# Tuning an antibody interface against a Peptostreptococcus DUF1659 protein

How does an antibody hold a surface where greasy and charged side chains sit side by side? This site on a DUF1659 domain-containing protein from Peptostreptococcus mixes leucines, which favor burial, with glutamates and an arginine, which need water or polar partners. The binder is an antibody Fv. All structures and binding effects described here are computed, and none is measured.

Target: MAQLRDRKITLRVKLINGLNANGKPKYKTLSFKDINPAITEEQLLELGARLAGLQELELSDIYKSQVEKVVQA

Starting design: VH: QVQLVQSGAEVKKPGSSVKVSCKASGGNLRYFITSWVRQAPGQGLEWMGWIFPFIDKTNYAQKFQGRVIITADESSNTAYMELNSLKSEDTAVYYCAKSIFYIGGRRLIKSLNNNNIWGQGTMVTVSS VL: DIVLTQTPLSLPVSLGDQASISCRSSQSVLTRYGDNFLHWYLQKPGQSPKLLIYKASNRASGVPDRFSGSGSGTDFTLKISRVEAEDLGVYFCSQTGPGGILTFGAGTKLELK

Predicted complex (target, then binder):
Amino acid sequence: MAQLRDRKITLRVKLINGLNANGKPKYKTLSFKDINPAITEEQLLELGARLAGLQELELSDIYKSQVEKVVQA
Amino acid sequence: QVQLVQSGAEVKKPGSSVKVSCKASGGNLRYFITSWVRQAPGQGLEWMGWIFPFIDKTNYAQKFQGRVIITADESSNTAYMELNSLKSEDTAVYYCAKSIFYIGGRRLIKSLNNNNIWGQGTMVTVSS
Amino acid sequence: DIVLTQTPLSLPVSLGDQASISCRSSQSVLTRYGDNFLHWYLQKPGQSPKLLIYKASNRASGVPDRFSGSGSGTDFTLKISRVEAEDLGVYFCSQTGPGGILTFGAGTKLELK
Repeated sequence: MAQLRDRKITLRVKLINGLNANGKPKYKTLSFKDINPAITEEQLLELGARLAGLQELELSDIYKSQVEKVVQA
Repeated sequence: QVQLVQSGAEVKKPGSSVKVSCKASGGNLRYFITSWVRQAPGQGLEWMGWIFPFIDKTNYAQKFQGRVIITADESSNTAYMELNSLKSEDTAVYYCAKSIFYIGGRRLIKSLNNNNIWGQGTMVTVSS
Repeated sequence: DIVLTQTPLSLPVSLGDQASISCRSSQSVLTRYGDNFLHWYLQKPGQSPKLLIYKASNRASGVPDRFSGSGSGTDFTLKISRVEAEDLGVYFCSQTGPGGILTFGAGTKLELK
């Protein structure tokens, strides 16, 4: 029976960091590994917003990246 | 919703130290910024510093740099503020708060500022 | 090093009066994104401060519509259209900037004549 194991969650905070030569946004992305799997979407939003505030950059997007290993039970 | 409950009142002598606790419930202290603010009797509010456990970062008001230590114990979901070398001028109510910070990305965090949460306060009296 | 100056420091009123409290900042609190990081709190005797207005003009949850905030940059005003007994106390303005340095005004005591 197949199972999922070893869940790894990474928080990515995408920030606007100026404009490129074409007038389009340039981005800076912060990554935070080993996020507790019990974290809620509301906690992720609050966390990303606070991290953006400390960087003095406008928040573009917050991502939860999740990787799991598929194994045979 | 987050609630913050502080330790009880303390009476201290000049030159000693005090450590006030602030236990969070209904939320995880790791994921928000906890500020410490004091208020001397009949006086205004004075920011002392904050801690953001997620990134292990503290920031102290210049007036208190070198005298205040703000820490967090994630296992007990409790923040602490320690003030050293107490003087009579340090007599005050000490508050912990999940206070408002600059928040970018207006559309993502619409509800956060409506839930600014303060502890009940801890009276610290410094007298000889 | 932002200094917030509140006026008046004491505001005697009768119930039902309109009240107006000013907060002036030594530097602009307007972000490049159009937000003013200036907030208003009410502290009633024996209580913790309670948020009334955030980002200059937004009422916090549960705050009556008789409270309104206005202003931008360096000059901010809190108005109460009809003062009620529950509105008495000390009002503080506060600023929060990027990088997490907070300051408070000295407070305005709203009290009965």

The prefixes H: and L: mark the antibody's heavy and light chains, each numbered sequentially, and unprefixed residues belong to the target. Each step edits the current lead, initially the starting design, and is compared with it.

Step 1. H:Leu112Ser and L:Tyr33Asp come together. The leucine, in CDR-H3, rests on Glu46, while the tyrosine, in CDR-L1, lies against Leu57 and Glu58 and hydrogen-bonds to the Glu58 backbone. Predicted binding is far weaker, and no reliable pose emerges. Both edits remove packing surface, and the aspartate may repel Glu58, but their effects cannot be separated.

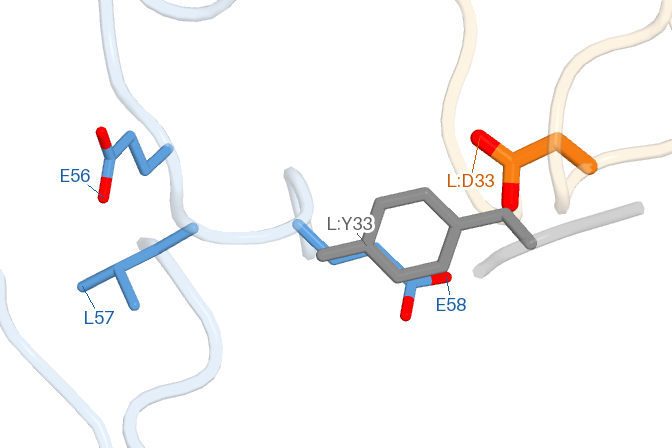
L:Tyr33Asp beside Glu56, Leu57 and Glu58, with the old side chain gray, the new one orange and target residues blue. Only one of the repeated predictions is pictured each time, with dashes for its possible hydrogen bonds; only those that persist from model to model count as bonds in the text.

Step 2. H:Phe32His changes a CDR-H1 residue that grazes Glu46, and H:Phe101Glu changes a CDR-H3 residue resting on Leu54. The pair ranks about level with the current lead and is not kept. The histidine brushes Arg50, and the glutamate finds no lasting partner. H:Ile33 now reaches Leu54, perhaps compensating for the missing ring.

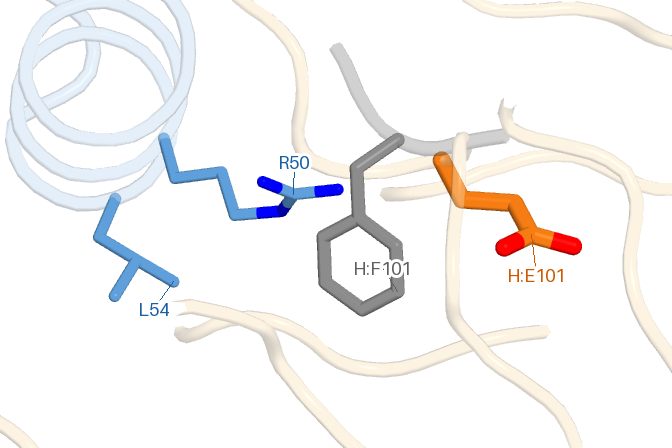
H:Phe101Glu with Arg50 and Leu54.

Step 3. H:Tyr102Trp enlarges a CDR-H3 ring that lies on Gly53. Predicted affinity is essentially unchanged, so the tyrosine stays. Tryptophan covers the same glycine, and the H:Ser99 backbone gains a hydrogen bond to Arg50. The larger ring apparently finds little extra to hold in this setting.

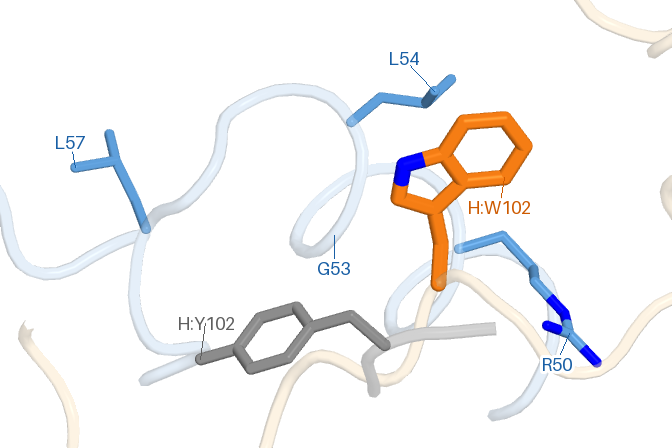
H:Tyr102Trp among Arg50, Gly53, Leu54 and Leu57.

Step 4. L:Gly99His adds a side chain in CDR-L3, where the glycine only skims Glu56. The ranking hardly moves, and the edit is set aside. Histidine hydrogen-bonds to Glu56 through both backbone and side chain, but H:Tyr102 leaves Gly53 and L:Tyr33 leaves Leu57. The polar gains may simply offset the lost packing.

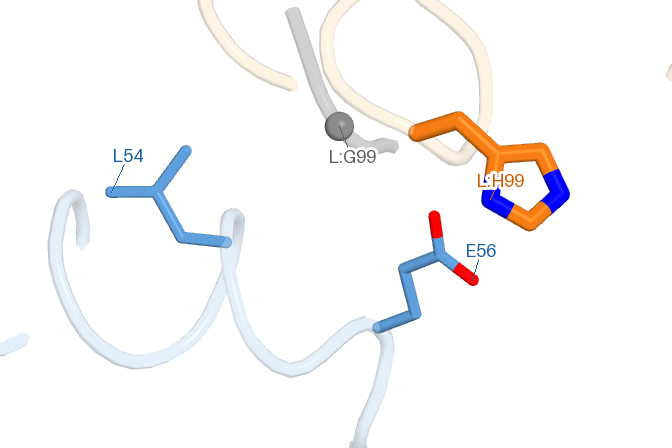
L:Gly99His near Leu54 and Glu56.

Step 5. H:Phe54Leu alters a CDR-H2 residue nestled among the target's Phe32, Ile35, Leu47 and Leu51. Predicted affinity falls sharply, and the complex cannot be modelled with confidence. Leucine is hydrophobic too, so the likely problem is that it lacks the reach and flat face needed to fill this patch.

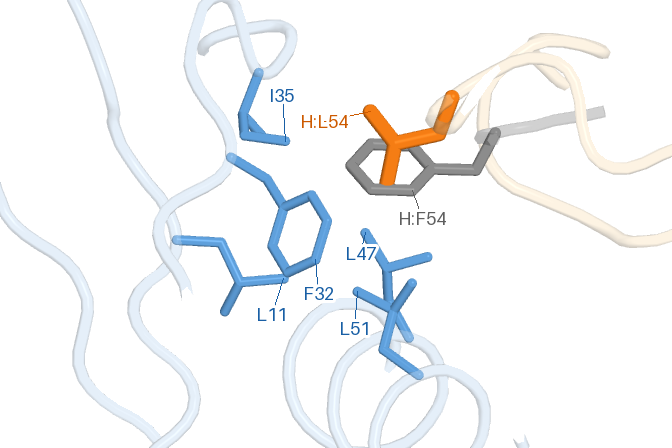
H:Phe54Leu amid the target's Leu11, Phe32, Ile35, Leu47 and Leu51.

Step 6. H:Tyr31Asp replaces the CDR-H1 ring that sits against Ile39, Gln43 and Leu47. The variant ranks far lower and has no dependable pose. A short carboxylate probably covers little of this largely nonpolar surface and is costly to strip of water.

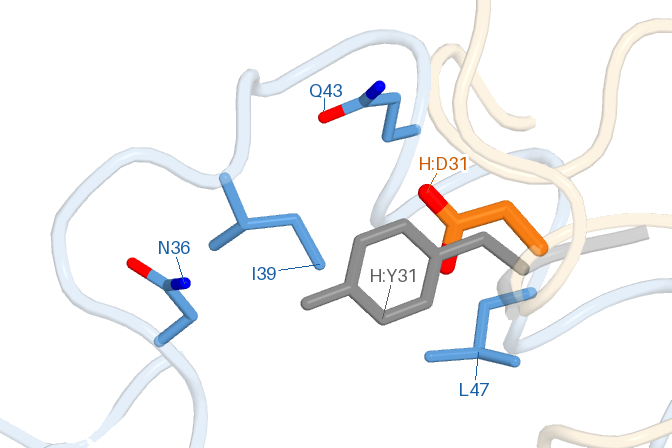
H:Tyr31Asp, overlaid on the earlier design's pose, with Asn36, Ile39, Gln43 and Leu47.

Step 7. H:Phe32Tyr adds a hydroxyl to the ring that grazes Glu46. Predicted binding is stronger, and this becomes the current lead. The tyrosine now settles against Glu46. A ring with a polar tip plausibly suits this charged edge of the site, although no new hydrogen bond is seen.

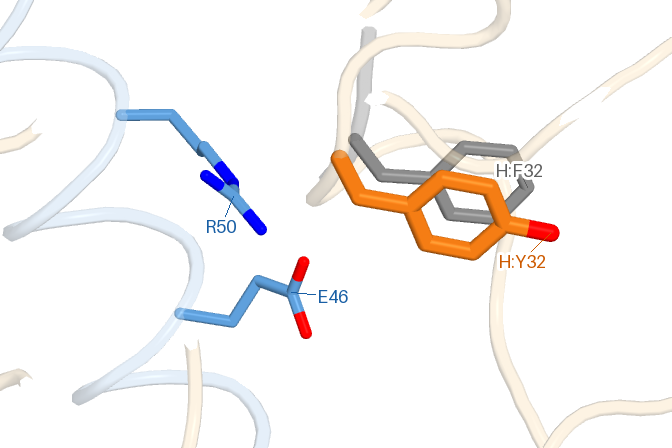
H:Phe32Tyr next to Glu46 and Arg50.

Step 8. H:Phe101Asp puts an acid in place of the ring on Leu54. Predicted affinity holds about steady, and the edit is not adopted. The aspartate leans on Arg50 and forms a salt bridge with it, while H:Tyr31 gains a backbone hydrogen bond to Arg50 but loses Gln43. The ion pair may only just repay the cost of shedding water and giving up packing.

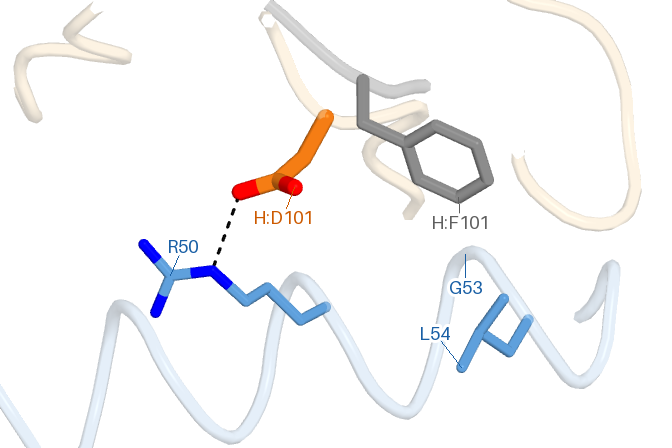
H:Phe101Asp with Arg50, Gly53 and Leu54.

Step 9. H:Phe54Ile tries a β-branched side chain against the target's Phe32, Ile35, Leu47 and Leu51. Predicted binding is much weaker, with no trustworthy pose. Leucine and isoleucine fare alike, suggesting that this patch needs the size and shape of the ring as well as its greasiness.

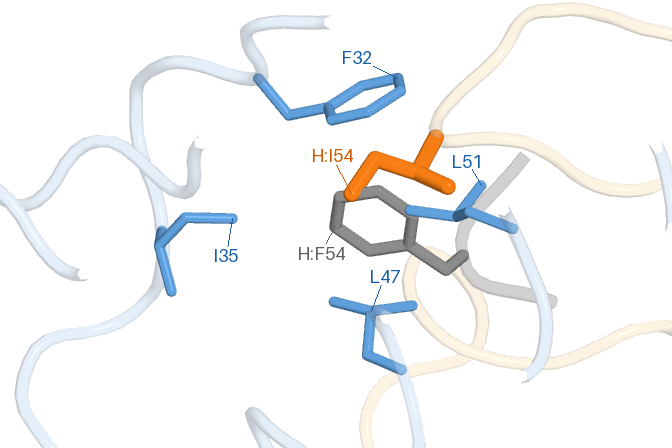
H:Phe54Ile facing the target's Phe32, Ile35, Leu47 and Leu51.

Step 10. H:Phe101Ile swaps the ring on Leu54 for a compact aliphatic group. The design ranks higher and takes over as the current lead. Residue H:101 no longer rests on Leu54, and its backbone hydrogen-bonds to Arg50. Isoleucine may help the loop settle without the water-shedding cost of the acids tried here.

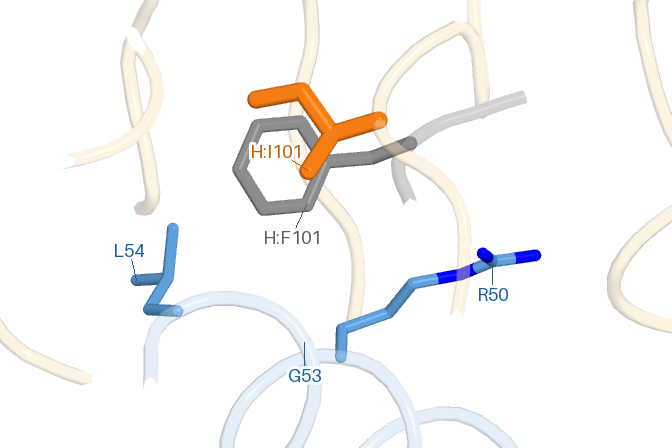
H:Phe101Ile alongside Arg50, Gly53 and Leu54.

Step 11. H:Tyr32Leu removes the ring on Glu46, while H:Gly105Asp adds an acid in CDR-H3 where the glycine skims Glu58. Predicted affinity falls steeply, and the pose shifts. The leucine only brushes Arg50, and the aspartate meets Leu59. H:Tyr31 loses Gln43, H:Ile103 loses Ala49, and the H:Ile101 hydrogen bond disappears. Either the missing ring or the added charge could be responsible.

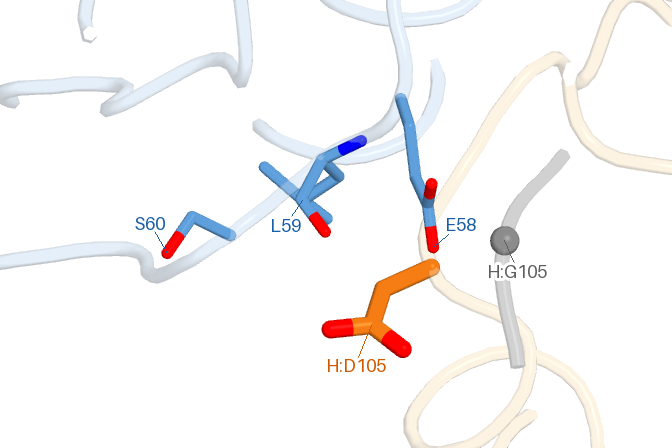
H:Gly105Asp near Glu58, Leu59 and Ser60.

Step 12. H:Ile33Phe enlarges a CDR-H1 residue that touches Leu54 in the current lead. The variant ranks much lower. The ring spans Arg50 and Leu54, and other contacts appear, but H:Tyr32 moves from Glu46 to Arg50 and H:Ile101 loses its hydrogen bond. Crowding around Arg50 is possible, though the contacts alone do not explain so large a drop.

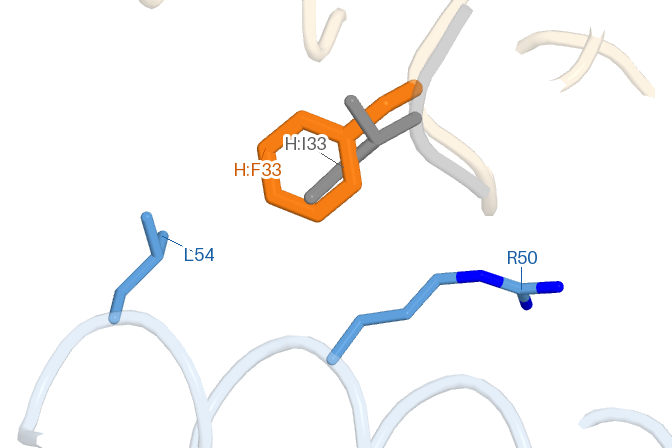
H:Ile33Phe against Arg50 and Leu54.

Step 13. H:Tyr102Trp is tried again, now with H:Tyr32 and H:Ile101 present and the old ring only just reaching Gly53. Predicted affinity rises, and the edit joins the current lead. Tryptophan lies on Leu54, and the H:Arg106 backbone hydrogen-bonds to Glu58. The indole may be using space vacated by H:Phe101, which would explain why the same edit was neutral in step 3.

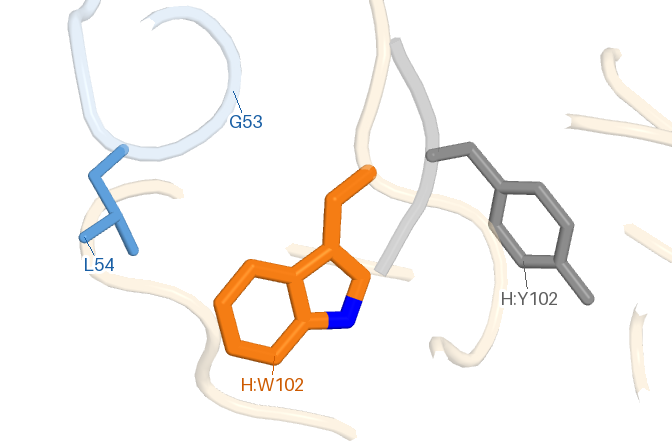
H:Tyr102Trp with Gly53 and Leu54.

Step 14. H:Gly105Asn places a neutral amide where the glycine skims Glu58. Predicted binding is much the same, and the glycine is retained. Asparagine makes no persistent target contact. H:Leu108 gains Leu59, H:Tyr32 trades Glu46 for Arg50, and the H:Arg106 hydrogen bond is lost, changes that seem to balance out.

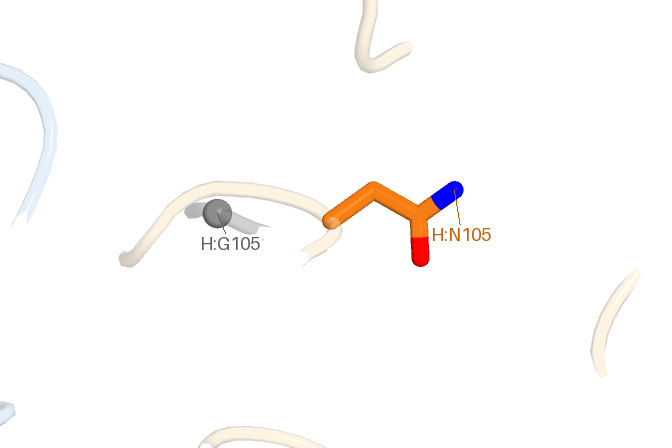
H:Gly105Asn, with the old binder overlaid on the new pose and no target residue close enough to draw.

Step 15. H:Arg107Gly strips away the CDR-H3 side chain that forms a salt bridge with Asp61. The design ranks far lower, and its placement on the target becomes uncertain. Losing the charge pair is a likely cause, and glycine may also loosen this long loop.

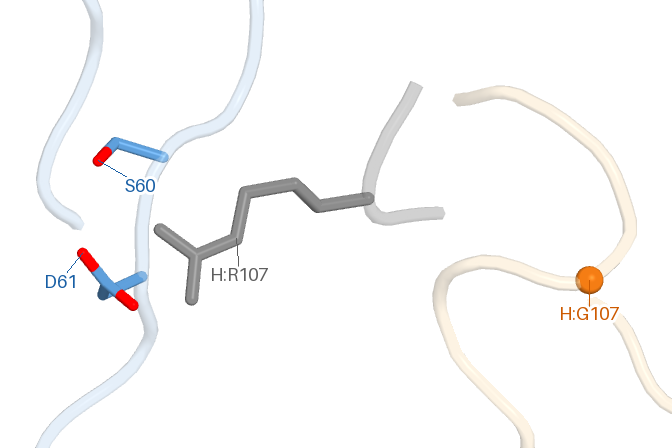
H:Arg107Gly, overlaid on the earlier design's pose, beside Ser60 and Asp61.

Step 16. H:Tyr31Glu and H:Tyr32Asn replace neighboring rings, the first on Ile39, Gln43 and Leu47, the second on Glu46. Predicted binding is far weaker, and no convincing pose remains. The result echoes step 6, where an acid at H:31 sufficed for a large drop, but the asparagine's share is unknown.

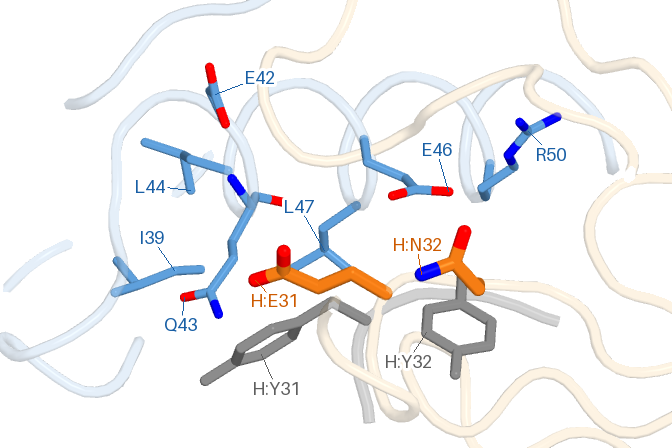
H:Tyr31Glu and H:Tyr32Asn, overlaid on the earlier design's pose, near Ile39, Gln43, Glu46, Leu47 and Arg50.

Step 17. H:Tyr31Phe takes the hydroxyl off the ring on Ile39, Gln43 and Leu47, and L:Pro98Ala trims a CDR-L3 residue resting on Glu56. Predicted affinity falls a long way. Phenylalanine keeps the tyrosine's partners, whereas alanine scarcely reaches Glu56. H:Arg106 loses its hydrogen bond, and H:Leu108 gains Leu59. The proline's packing and rigidity may matter, but so may the hydroxyl.

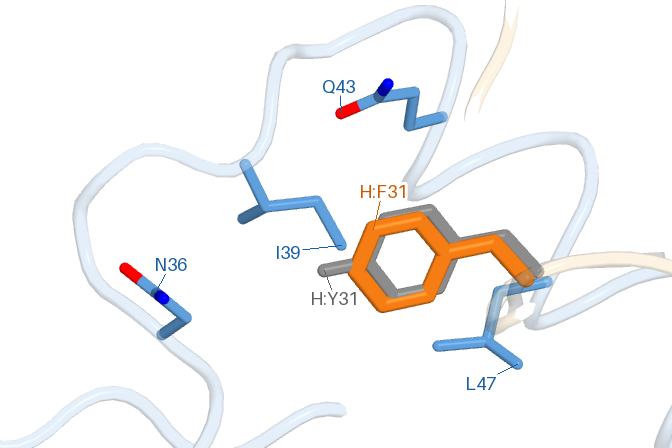
H:Tyr31Phe with Asn36, Ile39, Gln43 and Leu47.

Step 18. H:Gly104Tyr adds a ring in CDR-H3 where the glycine grazes Leu59, and L:Tyr33His shrinks the ring on Leu57 and Glu58. The pair ranks higher and becomes the current lead. The new tyrosine covers Gly53 and Glu56, while histidine keeps both partners of the ring it replaces. H:Ile101 gains Glu46 and Ala49, H:Tyr32 shifts from Glu46 to Arg50, and the H:Arg106 hydrogen bond goes. Broader packing is a plausible reason, but neither edit was tested alone.

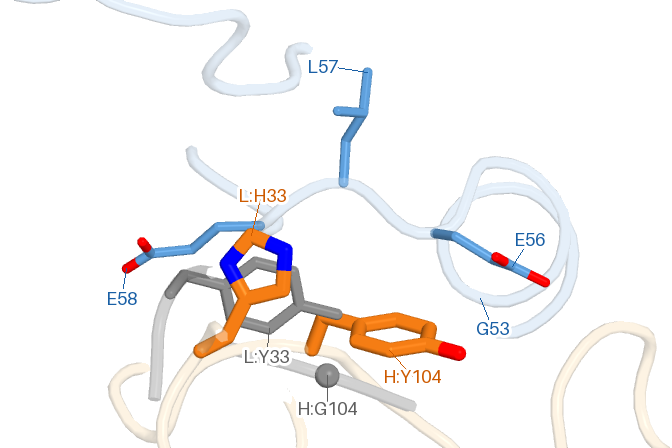
L:Tyr33His and H:Gly104Tyr around Gly53, Glu56, Leu57 and Glu58.

The best design overall carries H:Phe32Tyr, H:Phe101Ile, H:Tyr102Trp, H:Gly104Tyr and L:Tyr33His. It ranks far higher than the starting design, and its interface is modelled with confidence.

Final design: VH: QVQLVQSGAEVKKPGSSVKVSCKASGGNLRYYITSWVRQAPGQGLEWMGWIFPFIDKTNYAQKFQGRVIITADESSNTAYMELNSLKSEDTAVYYCAKSIIWIYGRRLIKSLNNNNIWGQGTMVTVSS VL: DIVLTQTPLSLPVSLGDQASISCRSSQSVLTRHGDNFLHWYLQKPGQSPKLLIYKASNRASGVPDRFSGSGSGTDFTLKISRVEAEDLGVYFCSQTGPGGILTFGAGTKLELK

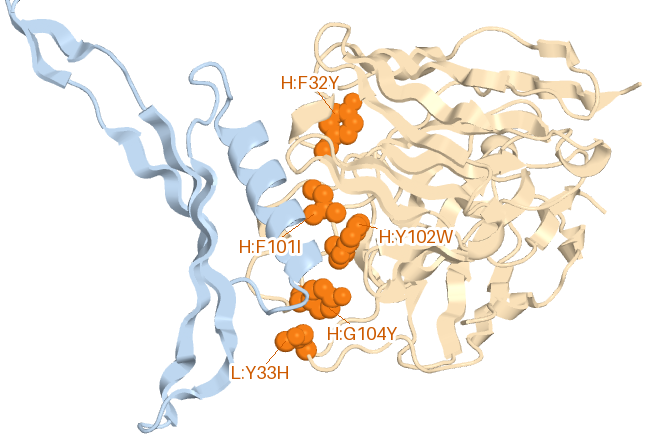
The final complex, with the target pale blue, the binder pale orange and side chains that differ from the start as orange spheres.

What does this target want from a binder? The predictions favor aromatic cover for its hydrophobic face: H:Phe54 against the target's Phe32, Ile35, Leu47 and Leu51, and H:Tyr31 on Ile39, Gln43 and Leu47. H:Trp50 and H:Phe52, never edited, extend that cover to Leu54.

Around Glu46 and Arg50, they favor tyrosine at H:32 and isoleucine at H:101, with H:Lys98 supplying a salt bridge to Glu46. In that setting, tryptophan at H:102 suits Gly53 and Leu54. Toward Glu56, Leu57 and Glu58, they favor H:Tyr104 and L:His33 as a pair. H:Arg107 is worth keeping, although its salt bridge to Asp61 is not among the final contacts.

The predictions argue against leucine or isoleucine at H:54, an acid at H:31, phenylalanine at H:33 and glycine at H:107. Adding a salt bridge or hydrogen bond at the expense of packing brings no clear predicted gain. They mostly reward side chains that fit the surface and leave room for their neighbors.